# Reading a minibinder's interface with a DUF600 family protein

The target, a DUF600 family protein: MTTDPTADLIRAVVTHMIGAADDWKSFSMVISLGGGRLSAVSGFAYSPDGAVSAVTARPSQIMPAVEAYLADRYPDGQALPVKFLVQFDRDVKAYEITFEDSDASRWKVTPANLDAIEAELRPTLG

The starting design, a 66-residue minibinder: LKEILKDGSYVIINLYELKDAEKEIEDFIKDAKKIDPKEAEKYKFYIIPNPKTKIDFLLVIKKKPQ

Structure prediction before any mutation:
Amino acid sequence: MTTDPTADLIRAVVTHMIGAADDWKSFSMVISLGGGRLSAVSGFAYSPDGAVSAVTARPSQIMPAVEAYLADRYPDGQALPVKFLVQFDRDVKAYEITFEDSDASRWKVTPANLDAIEAELRPTLG
Amino acid sequence: LKEILKDGSYVIINLYELKDAEKEIEDFIKDAKKIDPKEAEKYKFYIIPNPKTKIDFLLVIKKKPQ
């Protein structure tokens, strides 16, 4: 149905994102796949004044856009990544999507990085 | 949920199935124990189910105030 699955994915994440401050400028959202389907969504939103909020979106609400995006990007039996990172900045209207093919630990929140991961994921778009 | 997020540092993760949320907790505790046997005691875990469906579980991992 859509002609631009990437734009639809960004729109779906923006529409269904929960936890962000009203004045958010950018976000980083990690989307994890399990068994070929969306299994987890977690990320951070960043405000112009430096405030950071933990964010997520319900998998069922963004799943259609995620599946359409992946079907377009990985057609006909191509192996899916284990996770990917969606970064968007609404002031400069820029995005970047980064794929991780095999390392499930990439971008994972752990006890060792819990206090630092939000800074590590801050988008530098623009 | 507001009461849970009141103090301390936290991360939120929405997981499709309950077993996904349970595995995230198991992995986090395992990683904590690699740092120190009592490291996991610094954290509380909350699984908040979607009241309307049997999917979309909100996992909150909260580091207790120091």

All the structures and outcomes described here are computed predictions, and none is a laboratory measurement.

The binder's first strand runs alongside the target strand that carries Ser39 to Ser42, pairing with it through backbone hydrogen bonds. On one side, a binder loop meets the target's Arg58, Pro59 and Ser60. On the other, the binder's first helix lies against the target stretch from Lys108 to Leu114. Each mutant is made from the current lead and compared with it, beginning with the starting design.

## The paired strands and the neighbouring helix

Does D20N/E24D/Y43F favour or disfavour binding to the target? It is predicted to disfavour binding, so the starting design stays. Neutral Asn20 gives up the salt bridge that Asp20 makes with target Arg37, and the shorter Asp24 loses a glancing contact with target Lys108. On the binder's second strand, Phe43 still rests on target Pro111 and also reaches Leu114. The lost polar contacts may outweigh that added packing, but no swap can be blamed individually.

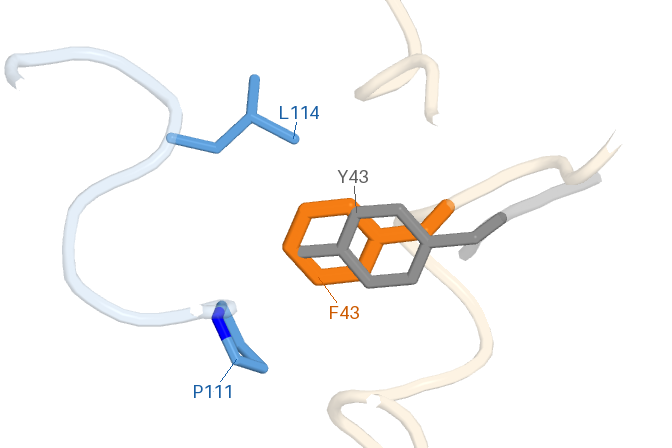
Y43F beside target Pro111 and Leu114, with the old side chain in gray, the new one in orange and target residues in blue. Each close-up shows one of several predicted models, with close polar atoms joined by dashes; the text counts only contacts that most of the models share.

Does I12L damage the interface? No, it is expected to benefit binding, and this mutant becomes the current lead. Like isoleucine, Leu12 on the first strand lies against target Ala54, Val55 and Thr56 and makes a backbone hydrogen bond to Ser42. Moving the side chain's branch outward may improve the fit, though the unchanged partners leave that uncertain. The gain comes even as binder Asp20 loses its salt bridge to target Arg37.

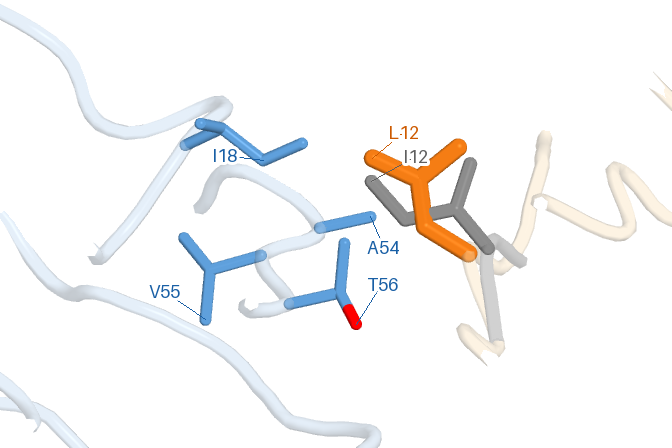
I12L among target Ile18, Ala54, Val55 and Thr56.

Following E26K, how does the binder compare with the current lead? It is predicted to bind comparably, and Glu26 stays. Neither side chain at this helix position keeps in touch with the target, which probably explains why reversing the charge matters so little.

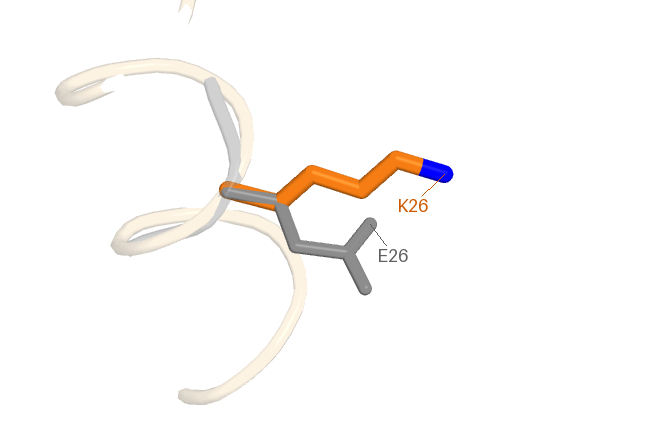
E26K, with no target residue near enough to draw.

## The surfaces around target Arg58 and Pro111

What is the likely effect of P51D? No real change in binding is predicted, so the swap is left behind. Pro51, in a binder loop, only grazes target Arg58, and aspartate forms no lasting contact in its place. An opposite charge nearby does not guarantee a salt bridge.

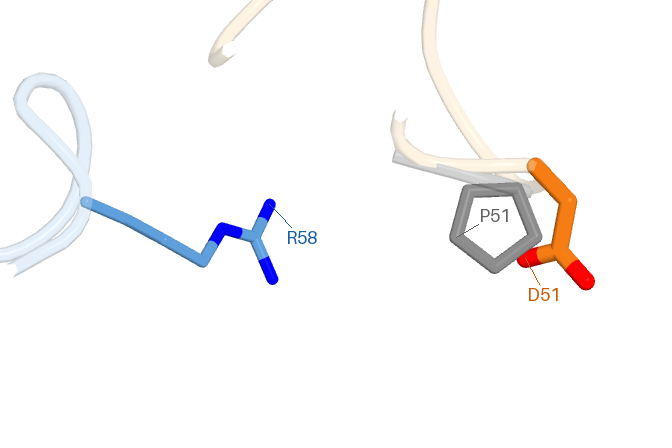
P51D near target Arg58.

Does the N50D mutant outperform the current lead? No, it is predicted to underperform, and Asn50 stays. Where asparagine only brushes target Arg58, aspartate in this loop packs against it and forms a salt bridge, so the contacts do not explain the loss. One possibility is that a second acid near Arg58 competes with the binder's Asp56.

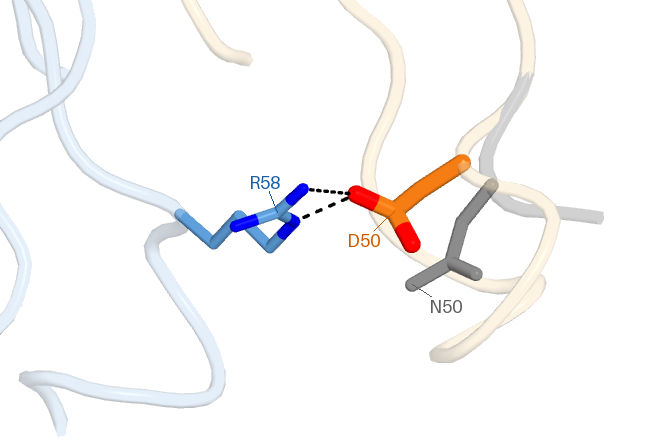
N50D beside target Arg58.

Does A32E favour or disfavour binding? In the model it disfavours binding, and Ala32 is kept. Both side chains reach from the binder's helix to target Pro111. A small methyl group plausibly suits that nonpolar ring better than glutamate, which needs more room and pays a price when shielded from water.

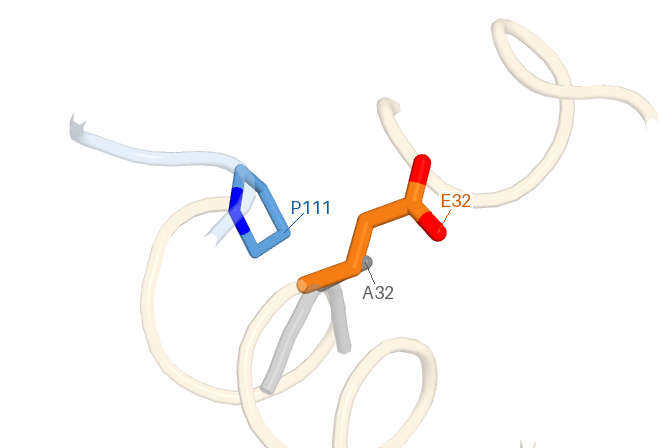
A32E against target Pro111.

Can you tell whether D56Q damages the interface? Yes, predicted binding suffers badly, and the swap is dropped. The binder's loop residue Asp56 nestles against target Arg58, Pro59 and Ser60, hydrogen bonding to both the backbone and the side chain of Ser60. Glutamine keeps those bonds but loses the packing. Its extra length, its missing charge or both could be responsible.

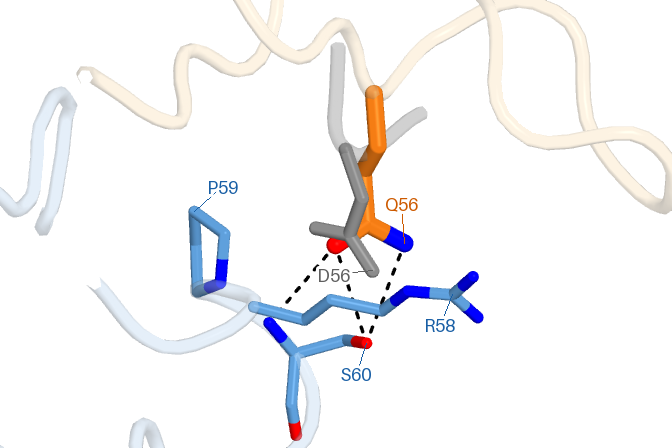
D56Q beside target Arg58, Pro59 and Ser60.

After F28R, how does the binder compare with the current lead? It is predicted to bind far worse, so Phe28 remains. This helix residue lays its ring against target Thr110, Pro111 and Leu114. Arginine instead hydrogen bonds to the backbone of target Val109 and presses against the like-charged Lys108, whose salt bridge shifts from binder Asp27 to Asp31. Lost nonpolar packing and charge repulsion probably both contribute.

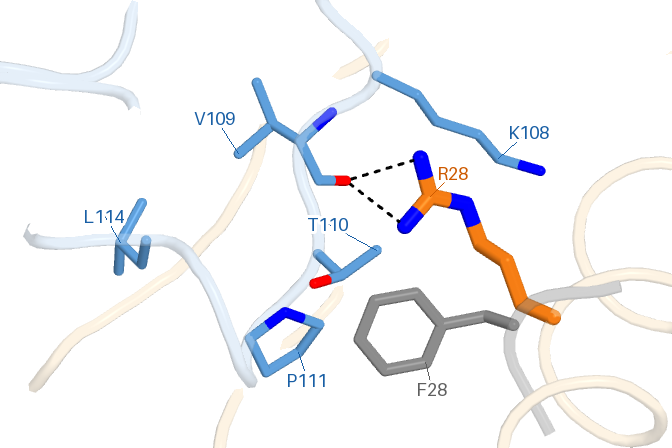
F28R among target Lys108, Val109, Thr110, Pro111 and Leu114.

What is L12N/N14Y/I55R likely to do? A loss in binding is predicted, and none of the swaps is kept. On the first strand, Asn12 gains a hydrogen bond to the backbone of target Ala54 but lets go of Val55. Tyr14 retains asparagine's contacts, adding packing with target Ile18 and a hydrogen bond to Arg58. In the loop, Arg55 loses isoleucine's faint touch on target Ser60. Making position 12 polar may be costly, but this mutant cannot separate the effects.

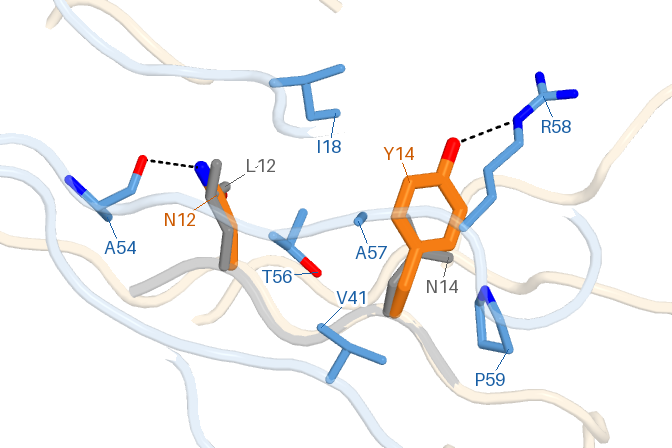
N14Y and L12N with target residues including Ile18, Val41, Ala54, Thr56 and Arg58.

Does the D56E mutant outperform the current lead? No, its predicted binding falls far short, and Asp56 stays. Glutamate preserves the charge, the hydrogen bonds to target Ser60 and the packing with Pro59 and Ser60, but no longer lies against Arg58. Charge alone therefore seems insufficient. Glutamate and glutamine are both one carbon longer than aspartate, which suggests that reach matters here.

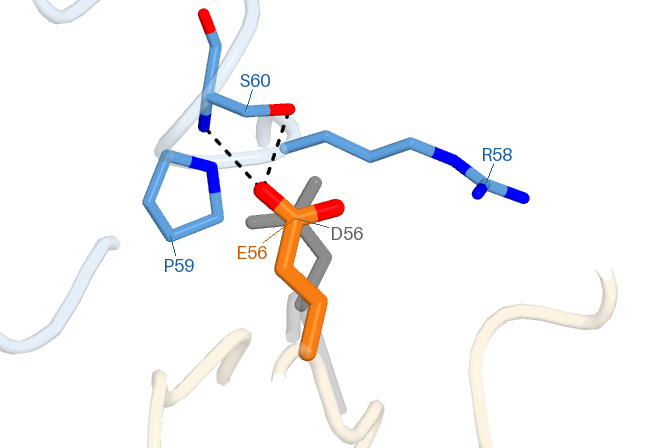
D56E beside target Arg58, Pro59 and Ser60.

## Along the binder's first strand and helix

Does S9K favour or disfavour binding? It is predicted to favour binding, and Lys9 joins Leu12 in the current lead. Serine, early in the first strand, scarcely reaches target Leu114 and Asp115. Lysine packs against Leu114 and forms a salt bridge with target Glu118. Its hydrocarbon stem and positive tip appear well matched to a helix that offers a nonpolar residue beside an acidic one.

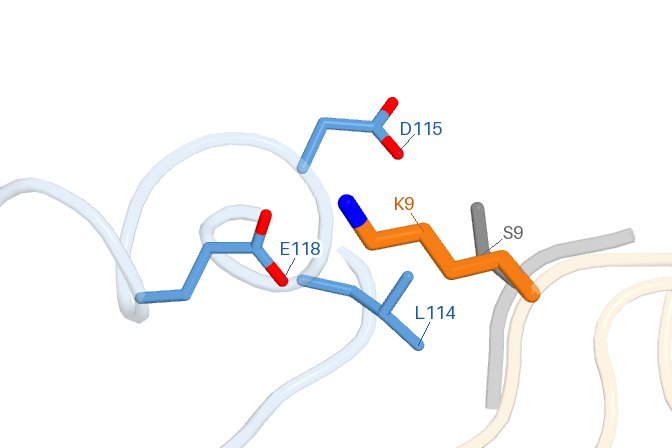
S9K near target Leu114, Asp115 and Glu118.

With Lys9 in place, does E26K damage the interface? No, binding is expected to hold at about the same level, and the current lead is unchanged. Once again, neither glutamate nor lysine at this helix position makes a lasting contact with the target.

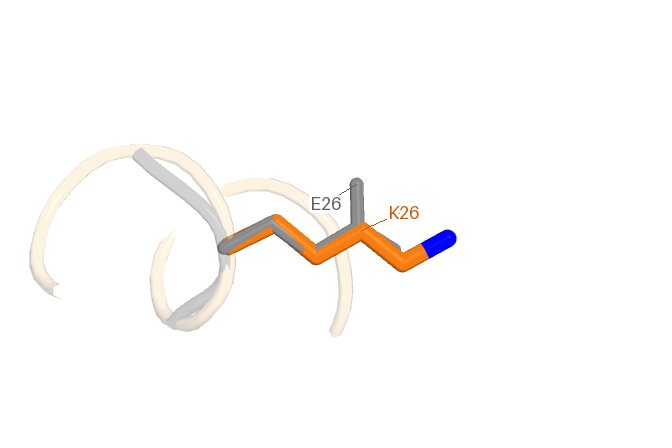
E26K, with no target residue within drawing distance.

Following I13T/N14H/I35L, how does the binder compare with the current lead? Its modelled binding is comparable, and the swaps are not carried forward. Both strand swaps keep their old contacts, while Thr13 adds a hydrogen bond to target Ser42 and His14 adds one to target Thr56. On the helix, Leu35 covers target Pro111 and Ala112 just as isoleucine does. The new bonds may merely replace bonds to water, or be offset as binder Val11 and Leu12 lose touch with target Leu114 and Val55, respectively.

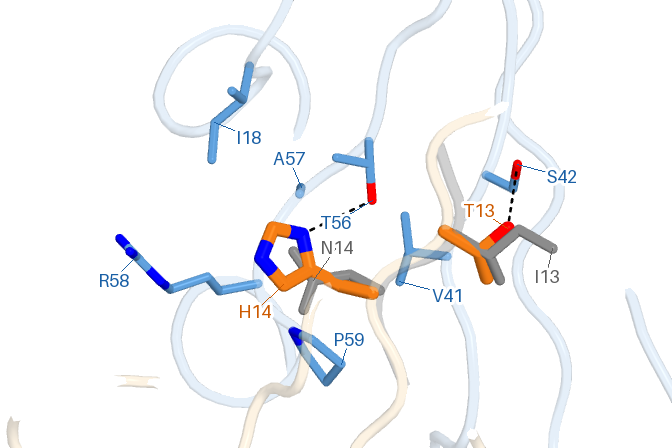
N14H and I13T with target residues including Val41, Ser42, Thr56 and Arg58.

What is the likely effect of F28W? The prediction shows no real change in binding, so Phe28 stays. Tryptophan covers the same target residues, Thr110, Pro111 and Leu114, and adds Val109, while binder Val11, Tyr43 and Lys63 each give up a contact. Set beside the arginine mutant, this suggests that the patch suits an aromatic ring but gains nothing overall from a larger one.

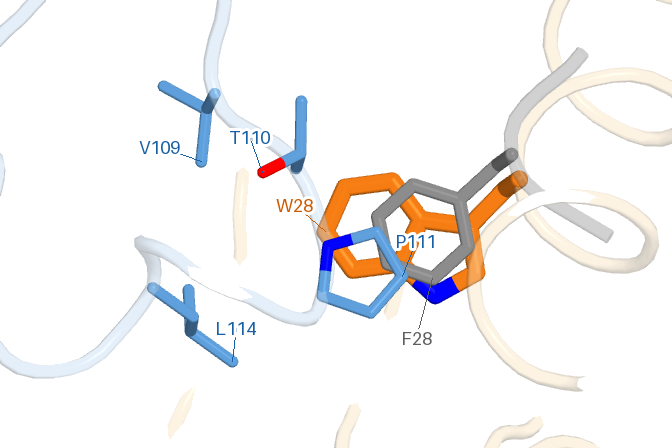
F28W against target Val109, Thr110, Pro111 and Leu114.

## Around target Ser60, Ala40 and Lys108

Does the D56L mutant outperform the current lead? No, it is predicted to underperform by a wide margin and is set aside. Leucine branches much like aspartate, but its side chain cannot hydrogen bond, and the position loses its hold on target Arg58, Pro59 and Ser60. The disturbance seems to spread, since binder Tyr16 also loses its backbone pairing with target Ser39 and its packing against Arg37.

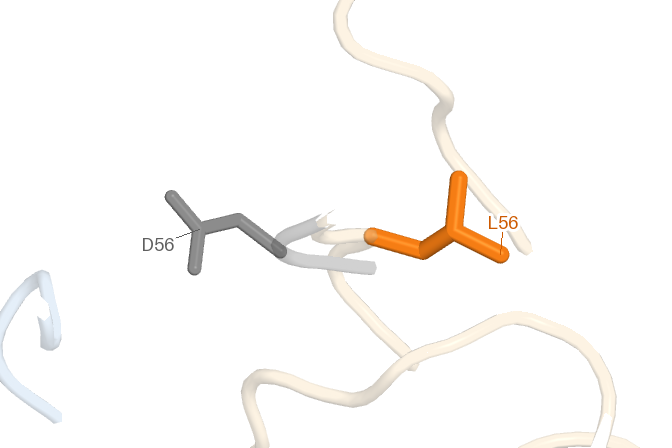
D56L, with the old binder laid onto the new pose and no target residue near enough to draw.

Does D7G/L15F/I55H favour or disfavour binding? It favours binding in the model, and all three swaps enter the current lead. Phe15, on the first strand, sits against target Ala40 as leucine does. In the loops, position 7 has no lasting target contact before or after, and His55 loses a light touch on target Ser60. Elsewhere, binder Tyr16 now reaches that serine, and binder Asp20 hydrogen bonds to target Ser39. The interface may settle more snugly, but no single swap can take the credit.

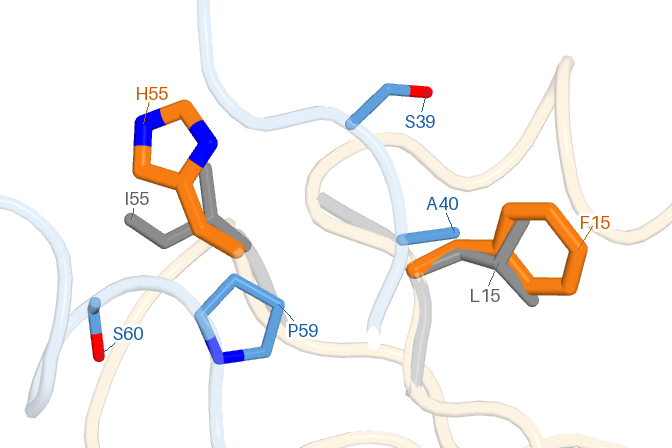
L15F and I55H with target Ser39, Ala40, Pro59 and Ser60.

Would D27Q damage the interface? No, predicted binding holds about level, and Asp27 stays. Glutamine reduces the helix's salt bridge with target Lys108 to a passing contact, and binder Phe28 slips off target Leu114. The bridge apparently contributes little, as is common for charge pairs exposed to water.

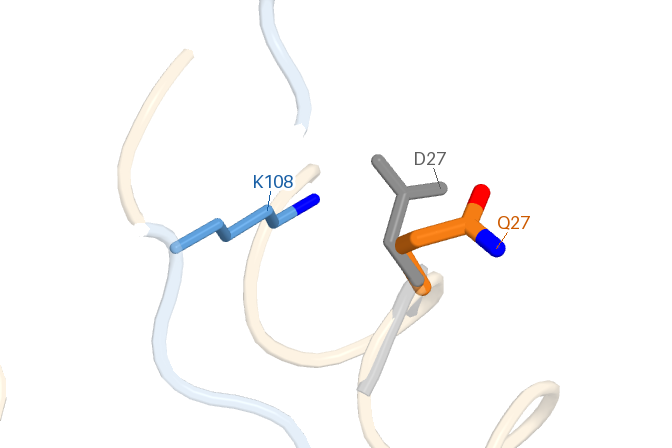
D27Q beside target Lys108.

## The interface as a whole

The best design of the series carries D7G/S9K/I12L/L15F/I55H. It is predicted to bind far better than the starting design, and its interface is modelled with confidence.

Its sequence: LKEILKGGKYVLINFYELKDAEKEIEDFIKDAKKIDPKEAEKYKFYIIPNPKTKHDFLLVIKKKPQ

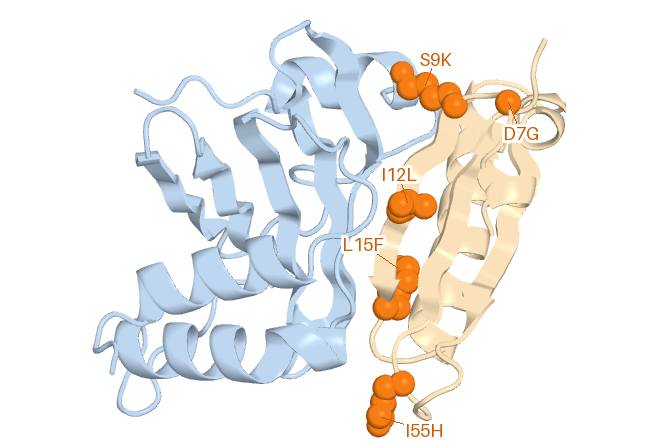
The whole final complex, with the target in pale blue, the binder in pale orange and side chains that differ from the start as orange spheres.

What, then, does this target want from a binder? The predictions favour a paired strand, with the backbones of binder Asn14 and Tyr16 bonded to target Val41 and Ser39. Along it, they prefer leucine to isoleucine at position 12, against target Ala54 to Thr56, and lysine to serine at position 9, reaching target Leu114 and Glu118. Binder Phe15 is supported only in the company of Gly7 and His55.

On either side of that strand, the predictions favour a short, acidic aspartate at binder position 56, fitted against target Arg58 to Ser60, and an aromatic ring at position 28, over target Pro111 and Leu114, with a small alanine nearby at 32. They argue against lengthening Asp56 or making it nonpolar, putting arginine at 28 or glutamate at 32, and placing aspartate at 50. They are largely indifferent to the swaps tried at binder positions 26, 27 and 51, and they give no reason to assume that an extra salt bridge or hydrogen bond will always help.